Student: A proline on one of the target's loops has several binder side chains gathered around it. What are we looking at?

The target is a bacterial AAA family ATPase: MQALDVRWKSYPIVTITGPRQSGKTTLARAHFPDLPYQTLENPDTRAFAQEDPKGFLNQHPEGAILDEIQNTPELLSYLQGIVDEDNRPGQYVLTGSHNFNLLQTVSQSLSGRTSLLTLLPLSLSETSQAAARTIDEHIHTGFYPRLHQANAPEPYVYYADYFQTYVQRDIRSQANIRDNAQFERFIRLCAGRVGQLLNITSLANDVGISRITAENWLTFLETSYLCYRLQPYHANLGKRLTKSPKLYFYDVGLASYLIGIKTADQIATHPLRGELFENLIISDFHKQFHNAGDVPQLYFYRDLQGTEIDCVFPSANSTHLIEIKSGQTISSDQYKALFKVPPLAQHAENKRYLVHTGEQTQHRSELTILNLQDASTLYS

The starting minibinder is: MSRDRPEDEERRREYIAFLADQINIYRSILKRLKDNGGDNEEQIRRAEAIIEFLQEQLAEALAEAR

Backbone model:
């Protein structure tokens, strides 16, 4: 990963965040095979680090990979001291699964000393089997690295195990374990609302929890890199705040699992196939931004006339407008809305795209129609 | 009716809860499809078919629990 190399040469610490099983540990160990490795998930290692942080860090005076650092946040102030005394680049790699807690602690202790990278599950372009899989197979399998390795488990089995072991562990770390059944119901209902405008009150009522609890649980899903909110695009910030975001999953395979899809064959006729394809594409744009080392600037567009565009992101000299349609037949009805949107940014032109499931990319004069492969590299 | 072993009874209860949750998900999907209008009659039929299948599975699981 080139973004990792660039940062390693400039910062004493590189911090990798992302969901469990996104490949953070594998990336860190493969990229830095000569660095000593310590995981703070190990109870004995964690106890040593908590009881004698300086002694723990002195085991590796030239640096180390410290995996799941959020389990021992007190190490960060000691790391600050070490790198302040010897400000060489390329000393420590930190990994962590809880972005909110890790980011807050890193901001307090390591500001200016660490570079932050987010590692999501694989992008379309990162999968070795992207061209061999159908759209429905991509939606069913998702993009967690284990599912793209030799002897991969069936996706339904993998996501059942992922949910039981990793999501429940994150809940237990927040000490709210007696509501596990309601939390499972909550996340499954979120998956049933993929691509829809978020109504937290309606979601809370359907689960049988308070609105405050639903807001807290959604924040947990977001900080664990399971879900995100796609905000509406507005020149006026006030309009953005007054309109509901759309709800998506970082990994479409998890969303498919949660709504009971057991095989790829069930997706072809699934009532949410369009929304699941939307989720695949928009989440791949998230991964394209993060893999470039950039902060995602992704939105949807909706105006007072009812014109809606599925995805919008700004670029230096342009604003990309992207319609996403799961059908293979191209018709002008699928992209008419792209031509109804006025210039969204001063000094930037609108660039218009239609992502479809057909094989052809077409570079028309005022519109680019993208196949899946070309959409997978649109940001880069 | 006779009761099975405790672990079989627990698995059956979990399956019943899963089916109930899935039915609720697809009922919510169906309501949105009907409320939004437009040309989505096939999506509506597909959601109705899934709900019917899940209801049949739920009825079978409840009958076995008796």
């Amino acid at each position: 990963m080139q973004a990792l190399d660039v940062r390693w040469k400039s910062y004493p610490i590189v911090t990798i965040t992302g969901p469990r099983q996104s490949g953070k540990t594998t990336l860190a160990r493969a990229h830095f095979p000569d660095l000593p490795y310590q995981t703070l998930e190990n109870p004995d290692t964690r106890a040593f680090a908590q009881e004698d942080p300086k002694g723990f860090l002195n085991q590796h005076p030239e640096g180390a990979i410290l995996d799941e650092i959020q389990n021992t946040p007190e190490l960060l102030s000691y790391l600050q001291g070490i790198v302040d005394e010897d400000n060489r680049p390329g000393q420590y790699v930190l990994t962590g699964s809880h972005n909110f807690n890790l980011l807050q602690t890193v901001s307090q202790s390591l500001s200016g000393r660490t570079s932050l990278l987010t590692l999501l599950p694989l992008s379309l372009s990162e999968t070795s089997q992207a061209a061999a899989r159908t759209i429905d197979e991509h939606i069913h399998t998702g993009f967690y690295p284990r599912l793209h390795q030799a002897n991969a488990p069936e996706p339904y089995v993998y996501y059942a195990d992922y949910f039981q072991t990793y999501v429940q562990r994150d809940i237990r770390s927040q000490a709210n374990i007696r509501d596990n059944a309601q939390f499972e119901r909550f996340i499954r209902l979120c998956a049933g609302r993929v691509g829809q405008l978020l109504n937290i009150t309606s979601l809370a009522n359907d689960v049988g929890i308070s609105r405050i609890t639903a807001e807290n649980w959604l924040t947990f899903l977001e900080t664990s890199y399971l879900c995100y909110r796609l905000q509406p695009y507005h020149a006026n910030l006030g309009k953005r705040l007054t309109k509901s975001p759309k709800l998506y999953f970082y990994d479409v395979g998890l969303a498919s699992y949660l709504i009971g899809i057991k095989t790829a064959d069930q997706i072809a006729t699934h009532p949410l196939r369009g929304e699941l394809f939307e989720n695949l594409i928009i989440s791949d744009f998230h991964k394209q931004f993060h893999n470039a080392g950039d902060v995602p600037q992704l939105y949807f567009y909706r105006d007072l006339q009812g014109t809606e565009i599925d995805c919008v992101f700004p670029s230096a000299n342009s604003t990309h407008l992207i319609e996403i349609k799961s059908g293979q037949t191209i018709s002008s009805d699928q992209y008419k809305a792209l031509f109804k949107v006025p210039p969204l940014a001063q000094h930037a032109e609108n660039k218009r795209y239609l992502v479809h499931t057909g094989e052809q990319t077409q570079h028309r004069s005022e519109l680019t129609i993208l196949n899946l492969q070309d959409a997978s590299t649109l940001y880069s | 009716m006779s009761r099975d072993r405790p672990e079989d009874e627990e698995r059956r209860r979990e399956y019943i809860a899963f089916l109930a949750d899935q039915i609720n998900i697809y009922r919510s999907i169906l309501k949105r499809l009907k409320d939004n209008g437009g040309d989505n009659e096939e999506q509506i039929r597909r959601a109705e078919a899934i709900i019917e299948f899940l209801q049949e599975q739920l009825a079978e699981a409840l009958a076995e629990a008796r």

Tutor: That is the target's Pro271, which meets the binder's second helix. The first helix lies across the target's Arg185, Arg188 and Leu189. Numbers up to 66 here belong to the binder, and higher ones to the target. Every structure and binding outcome we discuss is computed, with nothing measured.

Student: Asp21 forms a salt bridge with Arg185, and Ile25 rests against Arg188 and Leu189. What should I expect from D21E with I25K?

Tutor: Expect much weaker binding, so the parent sequence stays. No reliable complex emerges. Lysine may be unwelcome in a nonpolar contact flanked by arginines, though either change could contribute.

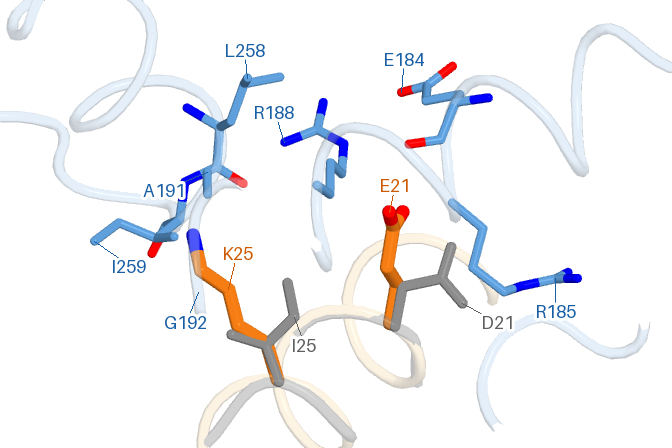
I25K and D21E overlaid on the parent pose near Arg185 and Arg188, with old side chains gray, new ones orange and target residues blue. The close-ups each come from a single predicted structure, whose polar contacts are dashed; a bond that most other predictions lack is treated as absent in the text.

Student: Is D21V with S28Q worth pursuing? It replaces that same aspartate and a serine that grazes Arg193 and Asp206.

Tutor: Yes, it is predicted to bind better and becomes the parent sequence. Val21 lies against Arg185 and Arg188, while Gln28 hydrogen-bonds to Arg193 and Asp206. Arginine's carbon stem offers nonpolar surface, and glutamine reaches farther than serine, so both may help.

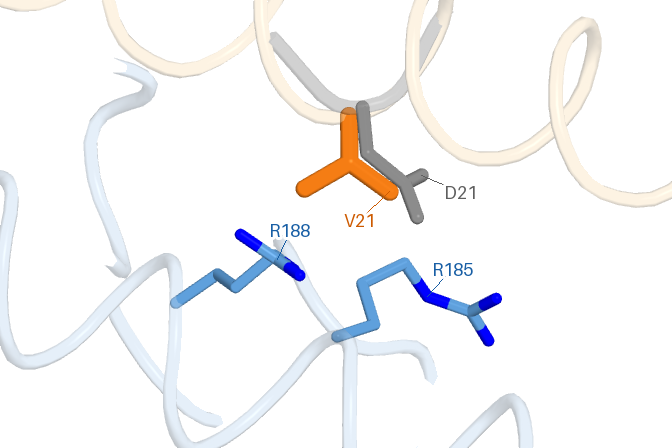
D21V beside the target's Arg185 and Arg188.

Student: True or false: I25W with Q43Y strengthens binding. Ile25 touches Arg188 and Leu189, and Gln43 hydrogen-bonds to Pro271's backbone.

Tutor: False; predicted binding is far weaker, with no dependable arrangement. Tryptophan may be too bulky there, but Gln43 is replaced too.

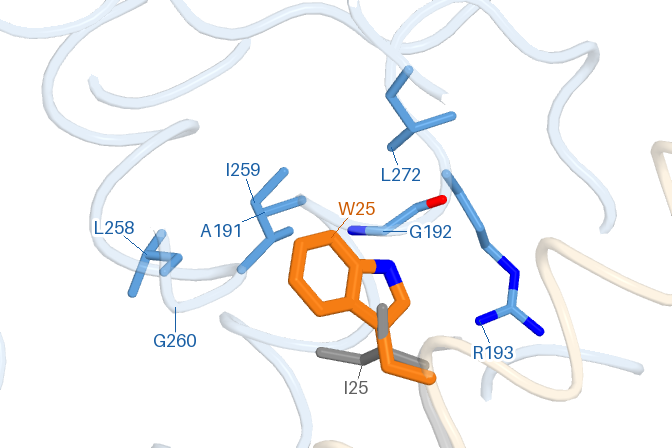
I25W overlaid on the parent pose near Gly192, Ile259 and Leu272.

Student: Gln22 hydrogen-bonds to the backbones of Leu258 and Gly260, and Ile29 touches Pro271 and Leu272. If we make Q22S and I29L, do we lose affinity?

Tutor: Yes, predicted affinity falls. Ser22 bonds to Arg188 instead, while Leu29 keeps the same partners. Serine's lost contact with the loop or leucine's different shape could be responsible.

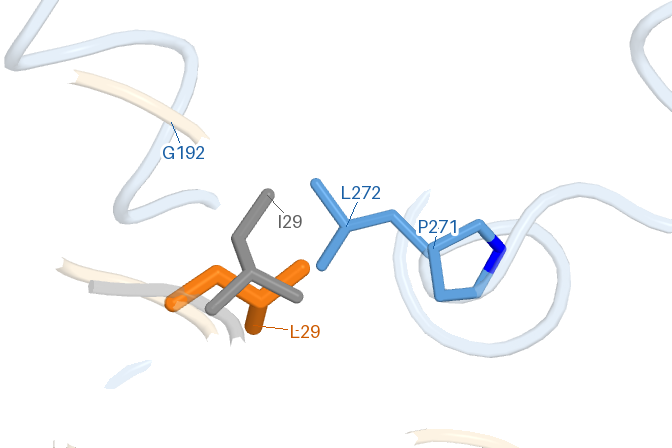
I29L beside Gly192, Pro271 and Leu272.

Student: What about Q22F with I50S, replacing that glutamine and a second-helix isoleucine resting on Pro271?

Tutor: Expect much weaker binding. The binder cannot be placed with confidence. Phenylalanine might crowd the target's backbone, and serine probably covers the proline ring poorly.

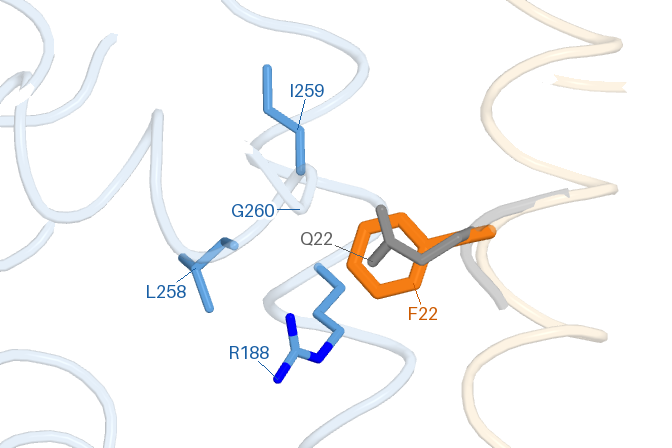
Q22F overlaid on the parent pose near Leu258, Ile259 and Gly260.

Student: Is I29V with R46A worth pursuing? Ile29 meets Pro271 and Leu272, and Arg46 leans on Thr269.

Tutor: Yes, modelled binding improves, and both changes join the parent sequence. Val29 keeps both partners, and Ala46 touches Pro271. Smaller side chains may let the helices settle around the proline, though I cannot divide the credit.

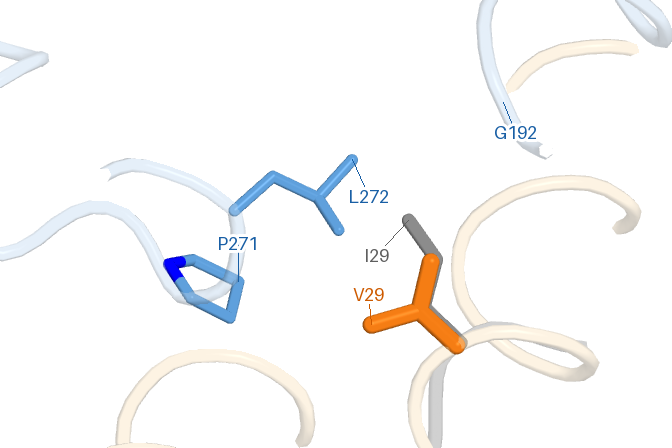
I29V beside Gly192, Pro271 and Leu272.

Student: Tyr26 hydrogen-bonds to His270 and Ile259's backbone. Arg32 bonds to Gly192's backbone and touches Gln196. True or false: Y26I with R32L strengthens binding.

Tutor: False; computed binding gets far weaker, and no convincing complex appears. Neither new side chain can form those hydrogen bonds, which may explain it.

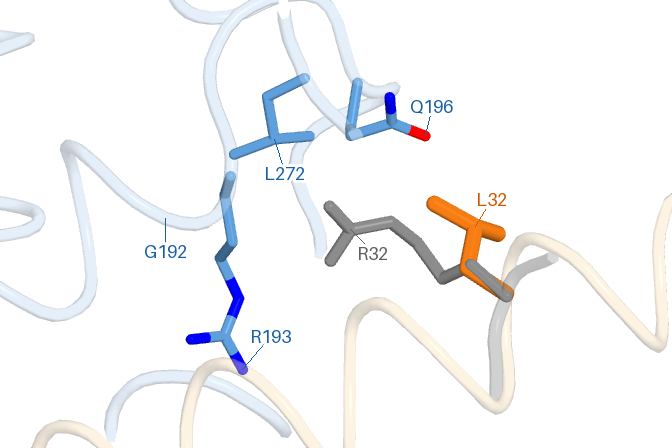
R32L overlaid on the parent pose near Gly192, Arg193 and Gln196.

Student: Do we lose affinity with Q28E and Q43K? Gln28 bonds to Arg193 and Asp206, and Gln43 to Pro271's backbone.

Tutor: No, predicted affinity is roughly kept, and the parent sequence stays. Those bonds disappear and Glu28 sits near the similarly charged Asp206, while Lys43 still touches Pro271. The bonds therefore seem dispensable.

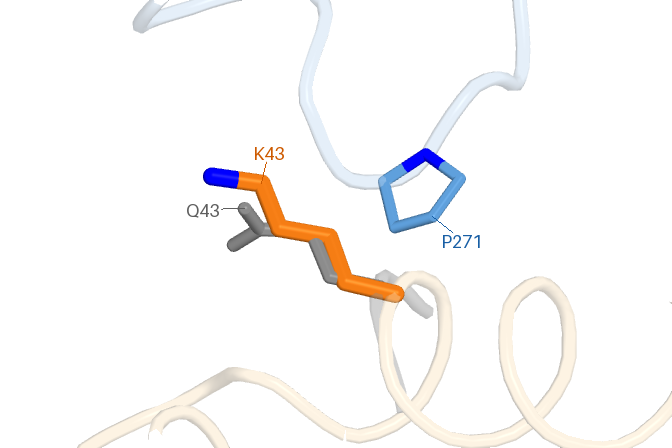
Q43K beside the target's Pro271.

Student: What would Y26W with Q28N do? Besides its bonds, Tyr26 lies against His270 and Pro271, and Gln28 links Arg193 and Asp206.

Tutor: Expect far weaker binding, with no trustworthy pose. Since position 28 can lose its bonds harmlessly, I suspect tryptophan, which is larger than tyrosine and lacks its hydroxyl.

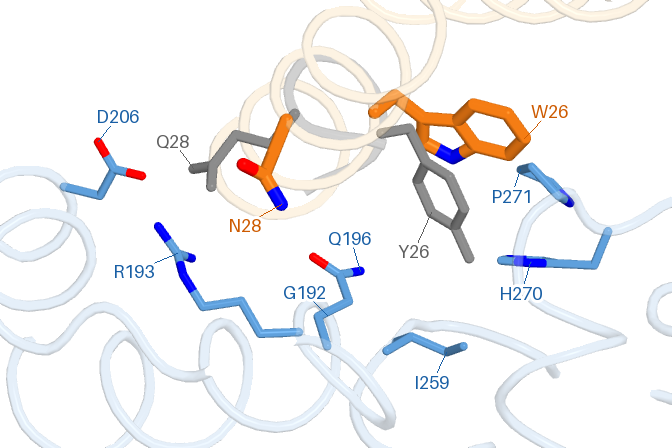
Y26W and Q28N among Arg193, Asp206, Ile259 and His270.

Student: Is N24Y with R32M worth pursuing? Asn24 touches Leu189, and Arg32 meets Gly192 and Gln196.

Tutor: No, this mutant is predicted to bind far worse, and its placement is uncertain. Tyrosine's bulk or the loss of arginine's polar end might matter, but there are no reliable contacts to judge from.

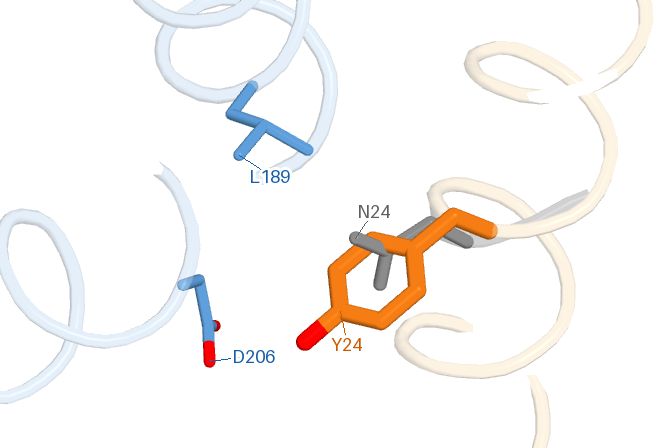
N24Y beside Leu189 and Asp206.

Student: True or false: L33T with A46S strengthens binding. Leu33 only brushes Pro271, while Ala46 sits against it.

Tutor: False; predicted binding is essentially unchanged, so neither is kept. Thr33 has no lasting contact, and Ser46 hydrogen-bonds to Thr269's backbone. That bond may offset Gln43's lost packing against Pro271.

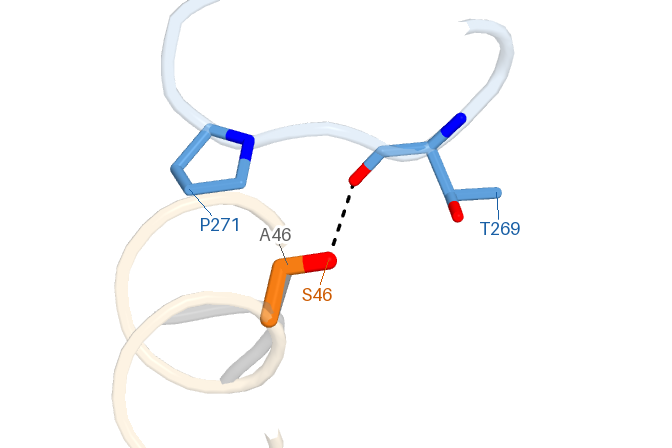
A46S beside Thr269 and Pro271.

Student: Do we lose affinity with Q28D and R32W, replacing the residues bonded to Arg193, Asp206 and Gly192?

Tutor: No, modelled affinity is about level, and the parent sequence stands. Asp28 forms a salt bridge with Arg193 but lies near the negative Asp206. Trp32 rests on Gln196 and Glu275. These gains may balance the loss of Val29's contact and Gln43's bond with Pro271.

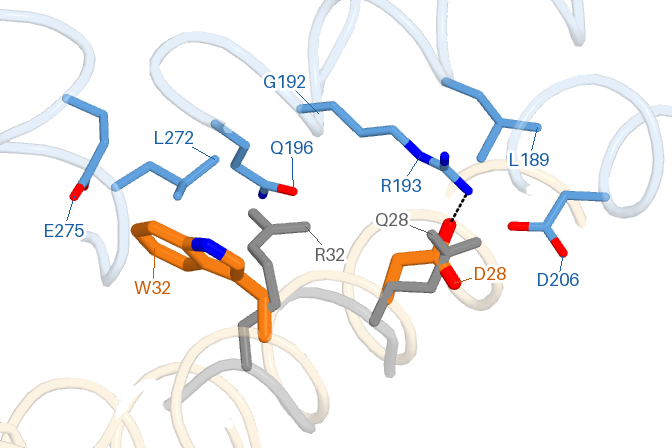
R32W and Q28D among Arg193, Gln196, Asp206 and Glu275.

Student: Gln43 and Ala47 both touch Pro271. What should I expect from Q43H with A47L?

Tutor: Expect much weaker binding, without a well-defined complex. Leucine may not fit where alanine meets the ring, although histidine could also contribute.

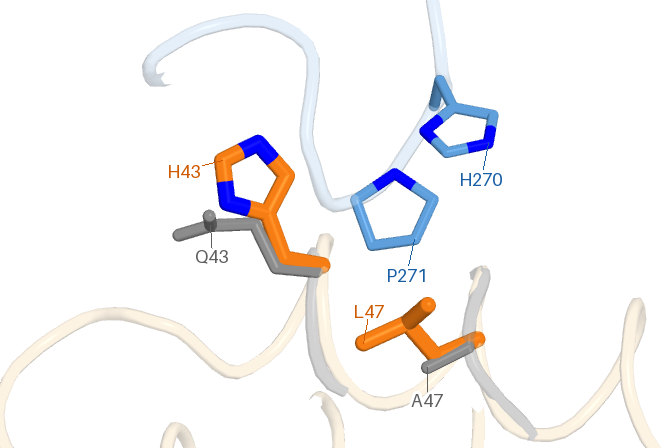
Q43H and A47L overlaid on the parent pose near His270 and Pro271.

Student: Is F18W with L33M worth pursuing? Phe18 lies against Arg188, and Leu33 skims Pro271.

Tutor: No, predicted binding is worse. Trp18 makes only glancing contacts, including with Arg188. Met33 reaches Pro271, but Val29's contact and Gln43's bond there are lost. Either larger side chain might shift the binder.

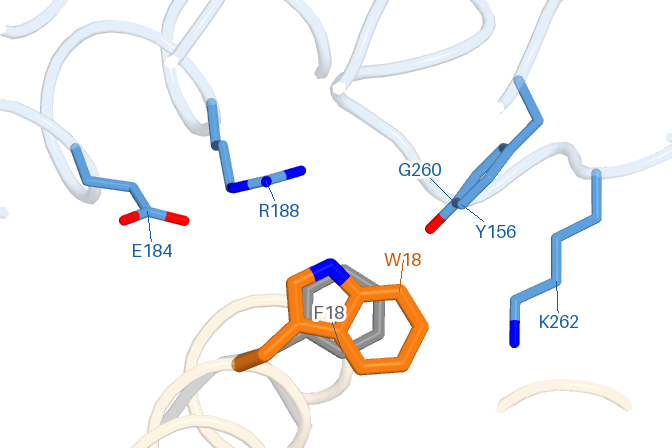
F18W among Tyr156, Arg188, Gly260 and Lys262.

Student: True or false: Q22V with Q28W strengthens binding. Gln22 bonds to Leu258 and Gly260, and Gln28 to Arg193 and Asp206.

Tutor: False; computed binding is about the same, so the parent sequence stays. Val22 hardly reaches the loop, Trp28 lies on Arg193 and Gln196, and Val29 leaves Pro271. Arg32 trades its Gly192 bond for a salt bridge with Glu275. New contacts may compensate, so Gln22's bonds appear replaceable.

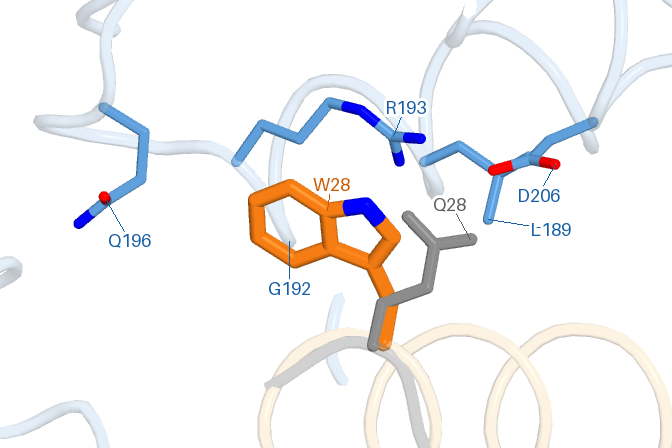
Q28W among Arg193, Gln196 and Asp206.

Student: Do we lose affinity with F18L and Q43I? Phe18 touches Arg188, and Gln43 both touches and bonds to Pro271.

Tutor: Yes, predicted affinity falls sharply. Both replacements keep their partners, though the backbone bond and Val29's contact with Pro271 go. Other mutants tolerate those losses, so the contacts don't explain this drop.

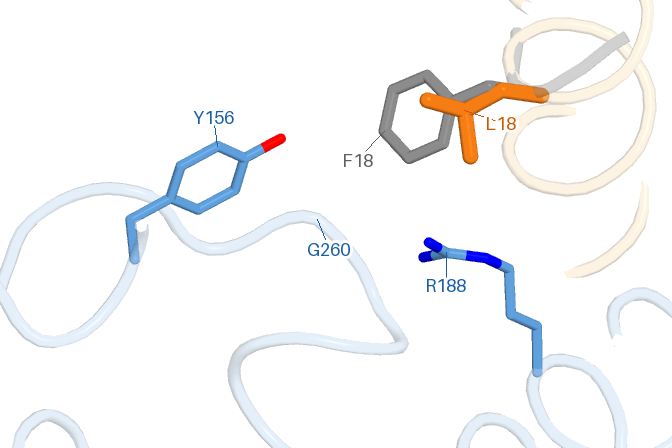
F18L beside Tyr156, Arg188 and Gly260.

Student: Which design comes out best overall?

Tutor: The one carrying D21V, S28Q, I29V and R46A, which is predicted to bind far better than the start: MSRDRPEDEERRREYIAFLAVQINIYRQVLKRLKDNGGDNEEQIRAAEAIIEFLQEQLAEALAEAR

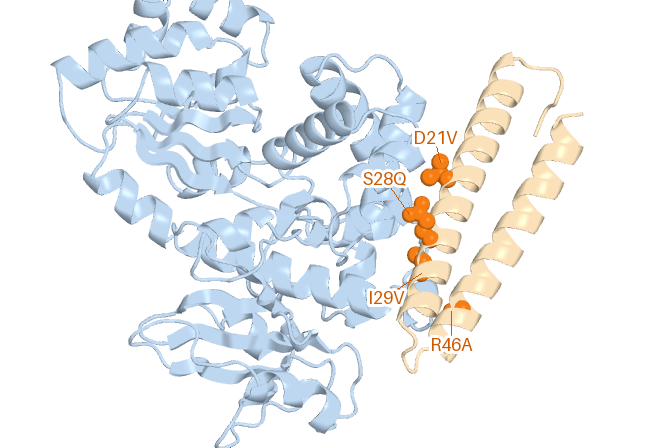
The whole final complex, with the target pale blue, the binder pale orange and side chains that differ from the start as orange spheres.

Student: So what does this target want from a binder?

Tutor: Every mutant has paired changes, so preferences at single positions are inferences. On the binder's first helix, the predictions favor nonpolar Phe18, Val21 and Ile25 against the target's Arg185, Arg188 and Leu189, with Tyr26 offering a ring and a hydroxyl to the region around His270. Around the target's Pro271, they favor compact Val29, Ala46 and Ala47 alongside nonpolar Ile50, with serine also acceptable at 46.

Glutamine suits binder positions 22, 28 and 43, and arginine suits 32, though each one's hydrogen bonds can be lost in some setting. Position 28 is especially accommodating. The predictions lean against positive charge or extra bulk at 25, large replacements at 22, 24 or 47, serine at 50, and swapping out Phe18 or Tyr26, even for another aromatic ring.